User: An arginine on one of the target's helices stands out at this site, with both chains of the antibody Fv gathered around it. The target is a nucleotidyltransferase domain-containing protein from Bacteroidota, possibly just one domain of it.

Target sequence: MKETDLDAIAVVLKDETAVRQALIFGSRAKGNYRPGSDVDIVLKGENITSQITAHISFLLNDEGLLPYKFDVLNYYTIDNKDLIDHINRVGKIIYSV

Starting Fv: VH: EVQLQQSGAELVRAGSSVKMSCKASGYEFTLYFINWVKQRPGQGLEWIGYILTHNGDAKYNEKFKGKTTLTVDKSSSTAYMQLRSLTSEDSAVYFCARNGEDTGEGAFEYWGQGTTLTVSS VL: DIQMTQTTSSLSASLGDRVTISCRASQDIDGYLNWYQQKPDGTVKLLIYYADDLASGVPSRFSGSGSGTDYSLTISNLEQEDIATYFCQQGAYSPLTFGGGTKLEIK

The two are predicted to dock like this:
Amino acid sequence: MKETDLDAIAVVLKDETAVRQALIFGSRAKGNYRPGSDVDIVLKGENITSQITAHISFLLNDEGLLPYKFDVLNYYTIDNKDLIDHINRVGKIIYSV
Amino acid sequence: EVQLQQSGAELVRAGSSVKMSCKASGYEFTLYFINWVKQRPGQGLEWIGYILTHNGDAKYNEKFKGKTTLTVDKSSSTAYMQLRSLTSEDSAVYFCARNGEDTGEGAFEYWGQGTTLTVSS
Amino acid sequence: DIQMTQTTSSLSASLGDRVTISCRASQDIDGYLNWYQQKPDGTVKLLIYYADDLASGVPSRFSGSGSGTDYSLTISNLEQEDIATYFCQQGAYSPLTFGGGTKLEIK
């Protein structure tokens, strides 16, 4: 992803003060965990709700800001331990406040 | 600045247990997990596991399950590693390390100074 | 477990030399390869991440390369402070694993 892409993502994330960090992990890195997804974003922070993830997903996917498909995850609600471990090996922090 | 300050050297008898500490400063403790790494004299490095600092969940290298217990105290920003049933194979330097910011989660950007453990018979 | 092999355990070179340290993975690790420097006093520092990205504060005389199973660390214009042991580490698969290390000495 380009730095201008990351700046655009940061603008979206700033609207949700509960979000303290966001990480990306590529579909290649996760072994096709989400086929068809271009970018996987994981949110960390305090009190991340399903409404927050849905709002961010809408802004990233439906507003036409970026040429990617985004899959937005709440780190704290992921049940799959292998996915958590994958994020913890290959995830890259792209936003931190 | 990010710092990981580890507890001092330990000399303990075989068969006993030891608990060492890793005190973090300079960042928000619960946003980053802590890895532990073993280095025996003249040997390479072995990944022991990590602990998620926000909830205390740990992931262990299977080799170290049953030997090690990882814990955290969020109020003091401190991670702990306990080793039990000590043998001479446990004599080593033990490091704590934090995941990276720009370098990815699987790179250890910050390292403690190490804690030397010597197990005597 | 992914086995990381550094076939050269010890290397001796002169100041100003260019040295290359090799690291090989037992299977494809897709560039998730990091390099660390351990000084004689035991302190450890990240040098390279994602095979070829330079960590913050690391001199540009260090560089990484490679893909798939074969990776290398190159030190150009060797300096006295480069006396250390160098470790590779893969992050593609659990458990995380390290190479055996390459001790660099300057004659």

How does the Fv sit?

Expert: Every structure and binding outcome here is computed, with nothing measured. Numbering runs sequentially along each chain; binder residues carry VH or VL, and unlabeled residues are the target's.

That arginine, R89, hydrogen-bonds to the backbones of VH G106, VL G91 and VL A92. Along the same helix, VH Y50 hydrogen-bonds to D85 and N88. CDR-H1 lies over strand residues R20 and Q21, while CDR-H2 reaches Y75 and Y76. This design is the baseline until a mutant improves on it.

User: Rate VH E105Q + VL S94E as positive, negative or null for affinity.

Expert: Negative, the prediction says. In CDR-H3, VH Q105 gives up the glutamate's salt bridge to K44 but adds hydrogen bonds to the I87 and R89 backbones. In CDR-L3, VL E94 still touches R89 but brings negative charge near D85, and VH Y50 loses its hydrogen bond to that aspartate. Either charge change could be responsible. The baseline stays.

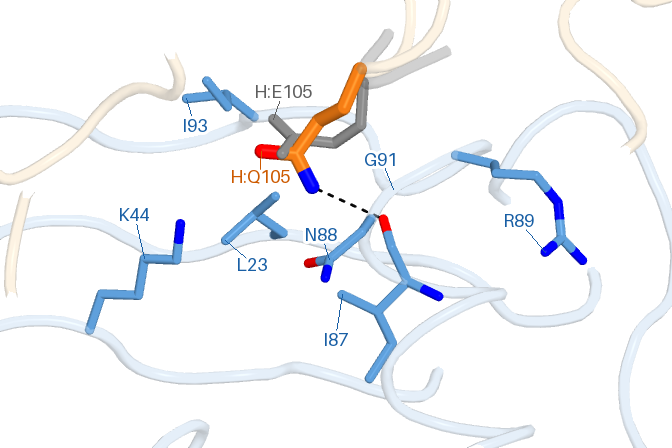
VH E105Q near target K44, I87 and R89, with the old side chain gray, the new one orange and target residues blue. Each close-up shows one of several predicted models, with close polar atoms joined by dashes; only those that persist from model to model count as bonds in the text.

User: Does VH L52I + VH D102W leave binding better or worse than the baseline?

Expert: Much worse, as modeled. VH L52 in CDR-H2 only grazes Y75, I84 and N88, and VH D102 in CDR-H3 has no lasting contact. The mutant cannot be placed reliably. Tryptophan's bulk might disturb its loop, but the contacts don't show that.

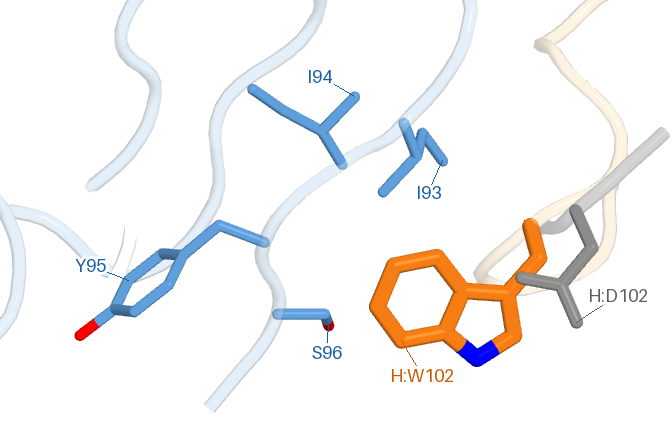
VH D102W with target I93, I94, Y95 and S96.

User: Pick the word for VH N99R + VH T103L: stronger or weaker?

Expert: Weaker by far, in the prediction. Neither CDR-H3 residue holds a steady target contact beforehand, yet the mutant's position is uncertain. Larger side chains may reshape the loop, though this is conjecture.

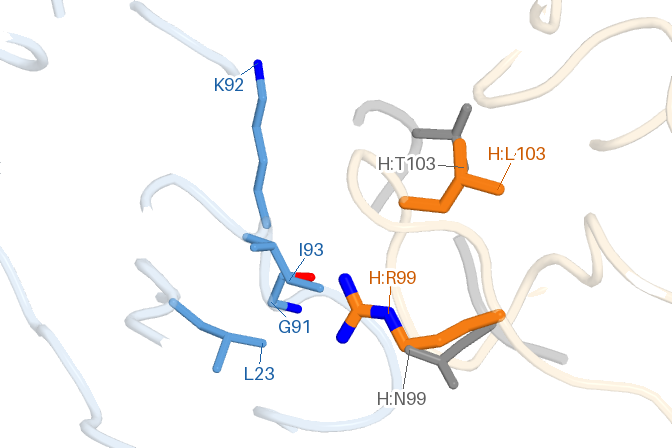
VH N99R + VH T103L with target L23, G91, K92 and I93.

User: What is your best estimate for VH L52N + VH E105M: does it strengthen, weaken or preserve binding?

Expert: It weakens predicted binding sharply, leaving no dependable binding mode. Methionine could cover L23, as VH E105 does, but cannot pair with K44, while asparagine makes the lightly touching VH 52 polar. Their shares of the loss are unknown.

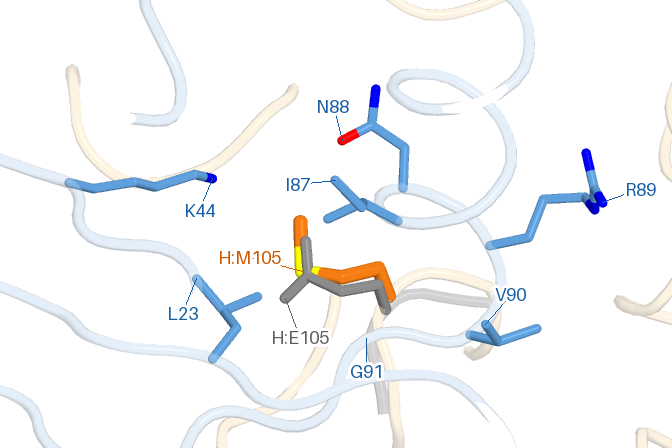
VH E105M with target L23, K44, N88 and G91.

User: Is VH G106S + VL Y32R positive, negative or null?

Expert: Strongly negative, by computation, with no trustworthy placement. VH G106 bonds backbone to backbone with R89, where a side chain may be awkward. VL Y32 in CDR-L1 rests on V90, and arginine would swap its ring for a positive charge close to R89. Both are plausible liabilities.

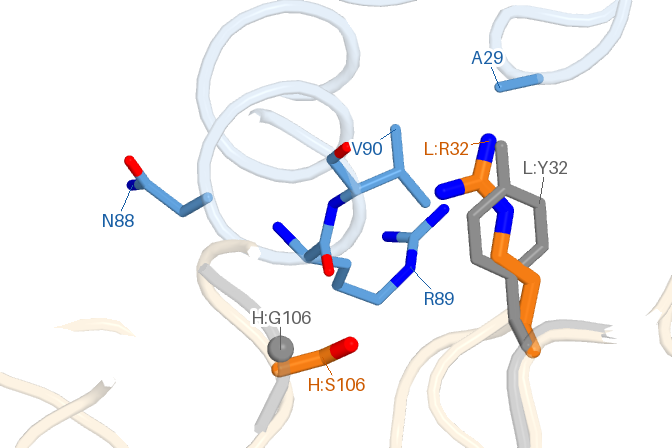
VL Y32R + VH G106S laid onto the baseline's pose, with target N88, R89 and V90.

User: Tell me whether VH E28Y + VL Y93E binds better or worse.

Expert: Far worse, the model predicts. VH E28 in CDR-H1 brushes R20, and VL Y93 in CDR-L3 brushes R89. One arginine loses a nearby acid and the other gains one, but the complex is unresolved, and such faint contacts don't explain the drop.

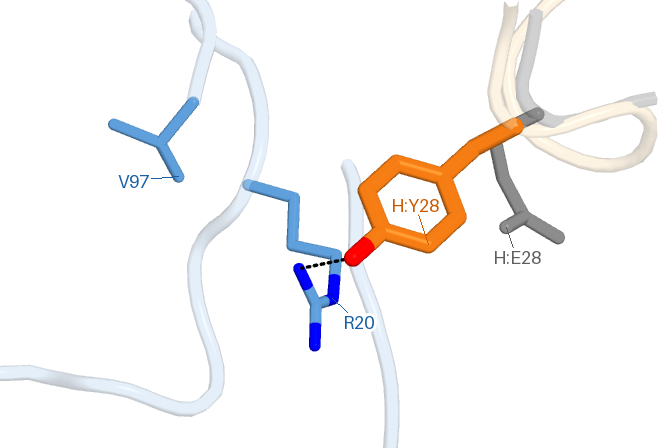
VH E28Y with target R20 and V97.

User: Stronger or weaker for VH L31Y + VH G106S?

Expert: Much weaker, as predicted, without a reliable fit. VH L31 in CDR-H1 nestles against R20 and Q21, where tyrosine may be too large. VH G106S has now appeared in two heavy losses, which casts suspicion on it without isolating it.

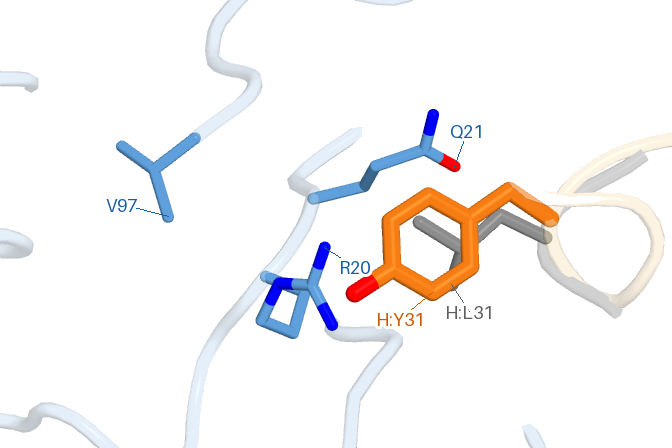
VH L31Y laid onto the baseline's pose, with target R20, Q21 and V97.

User: Would VH H54Y + VL G91S strengthen, weaken or preserve binding?

Expert: Strengthen it, by this estimate, so both substitutions enter the baseline. VH Y54 keeps the histidine's contacts with Y75 and Y76, offering them a larger ring. VL S91 retains its backbone hydrogen bond to R89, and now also bonds to that residue's backbone and lies against it. VH L31 gains a backbone hydrogen bond to K44, while VL S94 slips off R89. Either substitution could supply the gain.

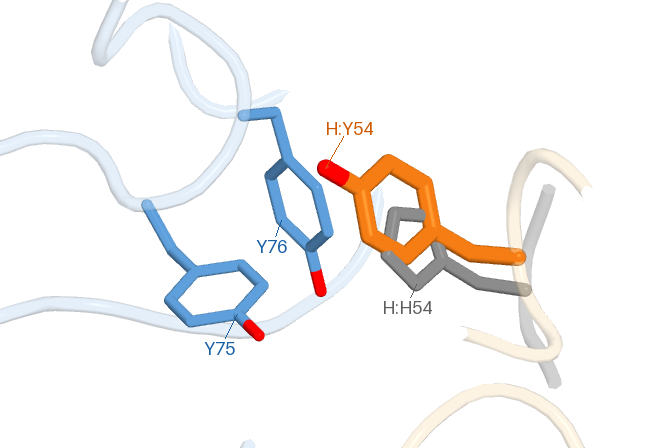
VH H54Y with target Y75 and Y76.

User: How does VH Y50F + VH L52R rate for affinity?

Expert: Heavily negative, in the model, and no clear binding mode emerges. Phenylalanine lacks the hydroxyl through which VH Y50 in CDR-H2 can bond to D85 and N88. Arginine adds length and charge near Y75 and I84. Either may unsettle the fit along the helix.

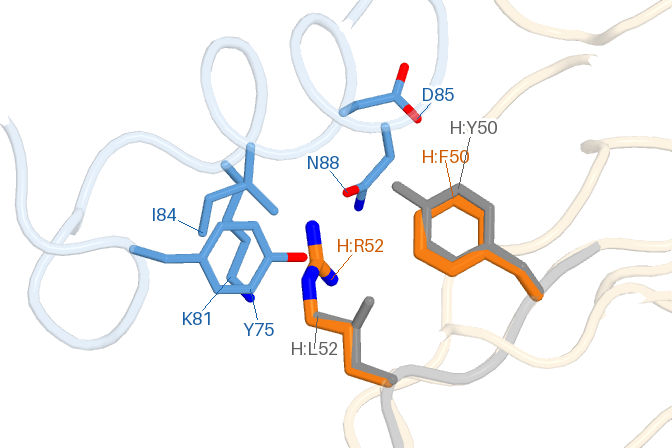
VH L52R + VH Y50F laid onto the baseline's pose, with target Y75, I84, D85 and N88.

User: Better or worse with VH Y50M + VL D30L?

Expert: Predicted to be far worse, with the placement uncertain. Methionine offers neither the ring against N88 nor the hydroxyl. VL D30 in CDR-L1 has no consistent contact in this baseline, so the tyrosine is the more visible suspect.

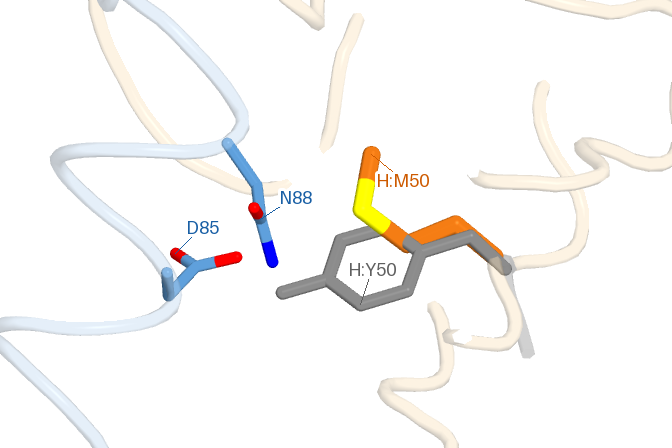
VH Y50M laid onto the baseline's pose, with target D85 and N88.

User: Which word fits VH L31F + VH Y32S, stronger or weaker?

Expert: Weaker by a wide predicted margin, and the model settles on no position. Phenylalanine enlarges the side chain beside R20 and Q21, while serine is probably too short to keep VH Y32's hydrogen bond to Q21. Together they may loosen CDR-H1 from the strands.

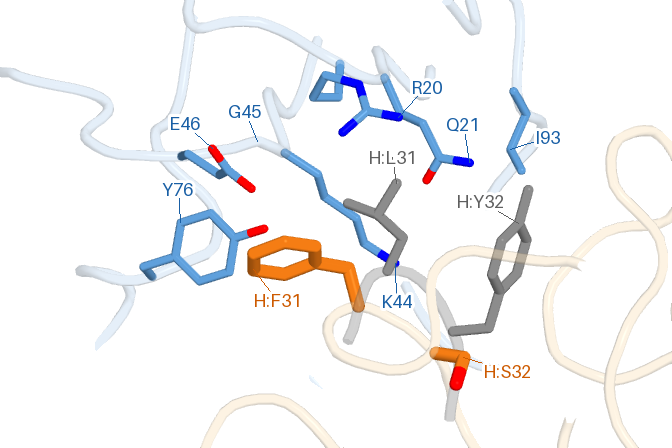
VH L31F + VH Y32S laid onto the baseline's pose, with target R20, Q21 and K44.

User: What do you estimate VH N99A + VL Y93F does to binding?

Expert: It greatly weakens computed binding, with no credible placement. VH N99 makes no steady contact and VL Y93 only skims R89, so the contacts offer no explanation. The deleted polar groups might support the Fv's own loops.

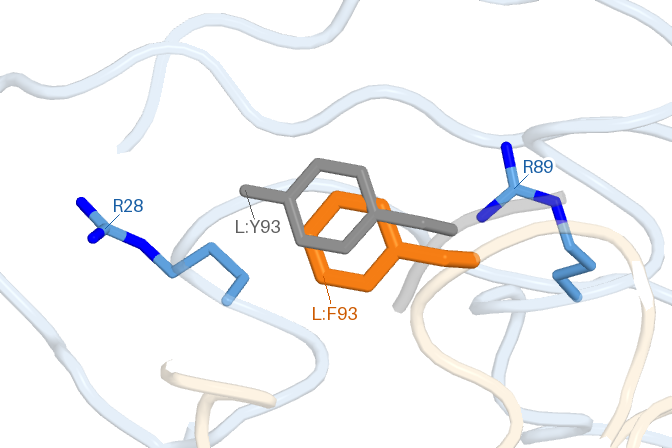
VL Y93F with target R28 and R89.

User: Rate VH L31R + VH F33L: positive, negative or null?

Expert: Very negative, by prediction. VH R31 hydrogen-bonds to S96 and the backbones of R20 and V97, but loses the bond to K44 and sets its positive charge beside R20. VH L33, also in CDR-H1, touches N88 as the phenylalanine does. Repulsion may outweigh the new bonds.

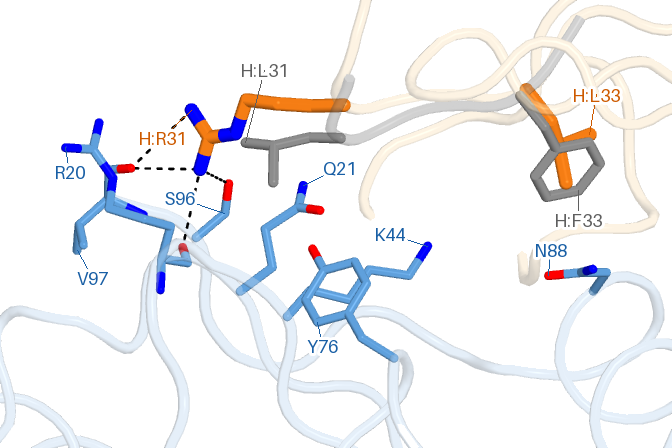
VH L31R + VH F33L with target R20, Q21, N88 and S96.

User: Does VH E105Q + VH E109Q bind better or worse than the baseline?

Expert: Better, as modeled, and both are carried forward. VH Q105 trades the K44 salt bridge for a hydrogen bond to the I87 backbone, which an amide can donate and a carboxylate cannot. It keeps L23, N88 and G91, and VL S94 returns to R89. VH 109 in CDR-H3 has no steady contact either way, so any effect there is presumably indirect. The salt bridge looks dispensable, pointing to VL S94E in the first mutant, although the baseline differs.

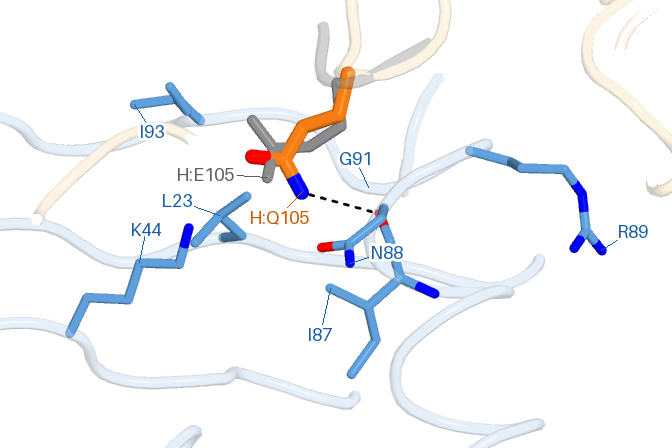
VH E105Q with target L23, K44, I87, N88 and G91.

User: Is VH L52N + VL Y93F stronger or weaker?

Expert: Much weaker, computationally. Both positions still make only glancing contact, VH N52 with Y75 and Y76, VL F93 with R89. Elsewhere, hydrogen bonds disappear from VH Y32 to Q21 and VH Y50 to D85, and VH L31's backbone switches from K44 to Q21. The Fv seems to sit differently, though which substitution shifts it is unclear.

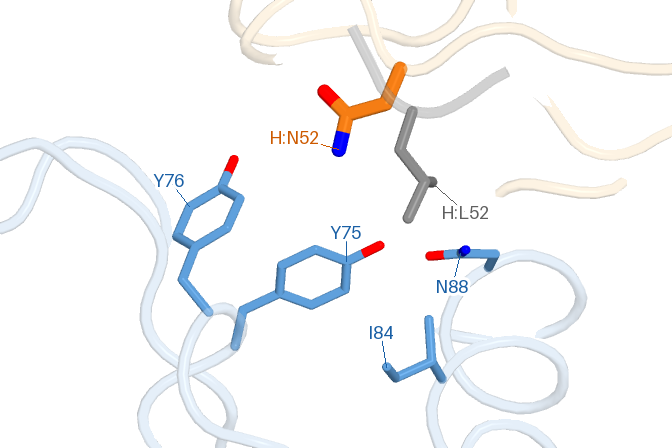
VH L52N with target Y75, Y76, I84 and N88.

User: Does VH F33N + VH L52I strengthen, weaken or preserve binding?

Expert: It strengthens predicted binding, and both join the baseline. VH N33 replaces a ring's contact with a hydrogen bond to N88, a natural pairing of amides. VH I52 settles against Y75, which leucine only grazes. VH E28 gains a salt bridge to R20, while VH Y54 leaves Y75 and VH Q105 loses its bond to I87. The credit cannot be divided, but isoleucine's presence here makes VH D102W the likelier problem in their earlier pairing.

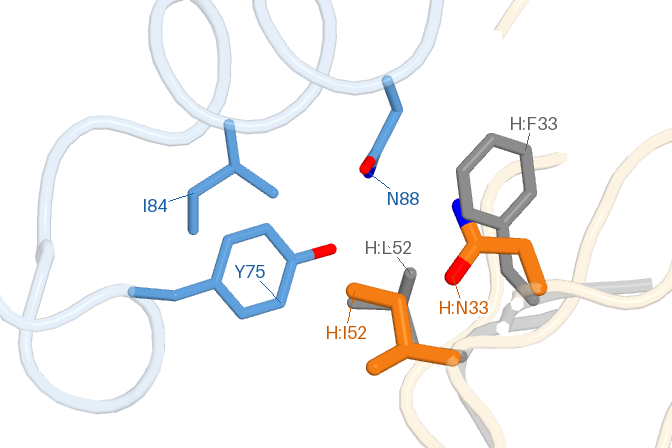
VH L52I + VH F33N with target Y75, I84 and N88.

User: Positive, negative or null for VH L31F + VH G106I?

Expert: Steeply negative, the prediction says. VH F31 keeps R20 and the backbone bond to K44, but leaves Q21 for G45. VH I106 retains its bond to R89 and adds contact with V90. However, VH E28 loses R20 and VH I52 loses Y75, suggesting that the added bulk displaces other contacts.

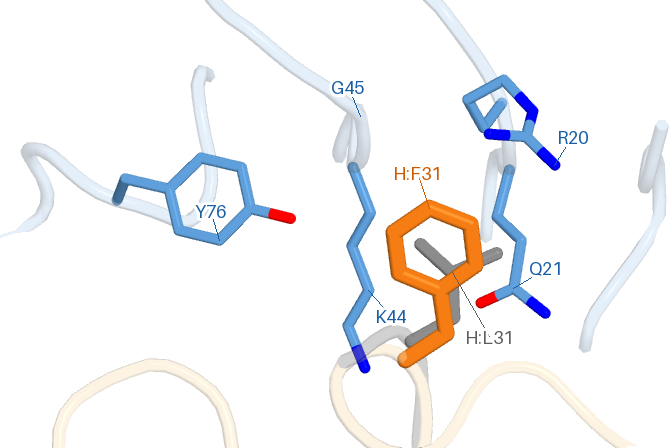
VH L31F with target R20, Q21, K44 and G45.

User: Tell me whether VH Y32G + VH Y50V binds better or worse.

Expert: Worse, as computed. Glycine forfeits VH Y32's hydrogen bond to Q21 and its contact with I93. Valine scarcely reaches N88 and bonds to neither it nor D85, and the R20 salt bridge also goes. New hydrogen bonds from VH N33 to Y75 and VL S94 to D85 apparently fail to compensate.

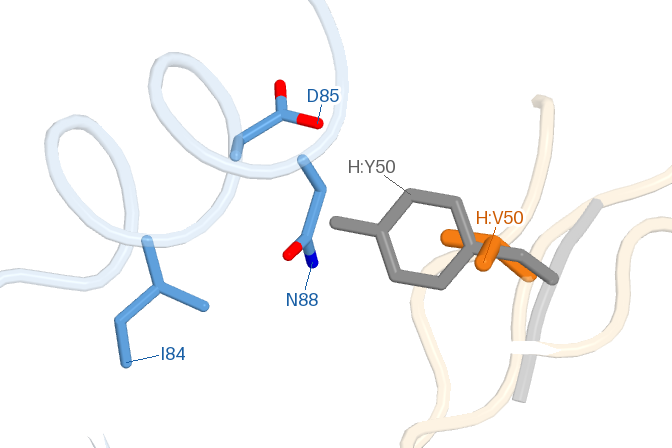
VH Y50V with target I84, D85 and N88.

User: Which design is best overall?

Expert: The one carrying VH F33N + VH L52I + VH H54Y + VH E105Q + VH E109Q + VL G91S. Its predicted binding is far better than the start's, with a confidently modeled interface.

Final Fv: VH: EVQLQQSGAELVRAGSSVKMSCKASGYEFTLYNINWVKQRPGQGLEWIGYIITYNGDAKYNEKFKGKTTLTVDKSSSTAYMQLRSLTSEDSAVYFCARNGEDTGQGAFQYWGQGTTLTVSS VL: DIQMTQTTSSLSASLGDRVTISCRASQDIDGYLNWYQQKPDGTVKLLIYYADDLASGVPSRFSGSGSGTDYSLTISNLEQEDIATYFCQQSAYSPLTFGGGTKLEIK

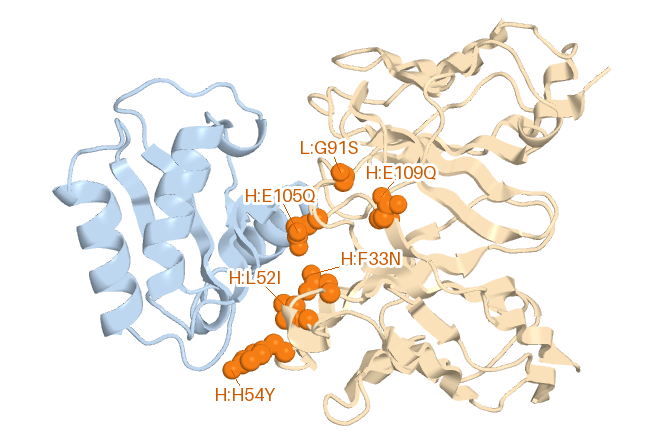
The whole final complex, with the target pale blue, the binder pale orange and side chains that differ from the start as orange spheres.

User: What does this target want from a binder?

Expert: The predictions favor backbone hydrogen bonds around R89, from VH G106, VL S91 and VL A92, with VL L96 alongside. D85 and N88 suit polar partners: tyrosine at VH 50 and asparagine at VH 33. Neutral glutamine at VH 105 covers L23 and bonds to the G91 backbone.

On the strands, they favor an acid at VH 28 for R20, leucine at VH 31, and tyrosine at VH 32 for Q21 and I93. Isoleucine at VH 52 suits Y75, and tyrosine at VH 54 suits Y76. In the final model, K30 pairs with VL D30 and lies against VL Y32 and VL Y50.

They disfavor like charges beside R20 or D85, larger residues at VH 31 or VH 106, asparagine at VH 52, and losing the tyrosines at VH 32 or VH 50. Even loop positions with little contact, such as VH 99 and VL 93, deserve caution. All substitutions come in pairs, so each single-position preference remains an inference.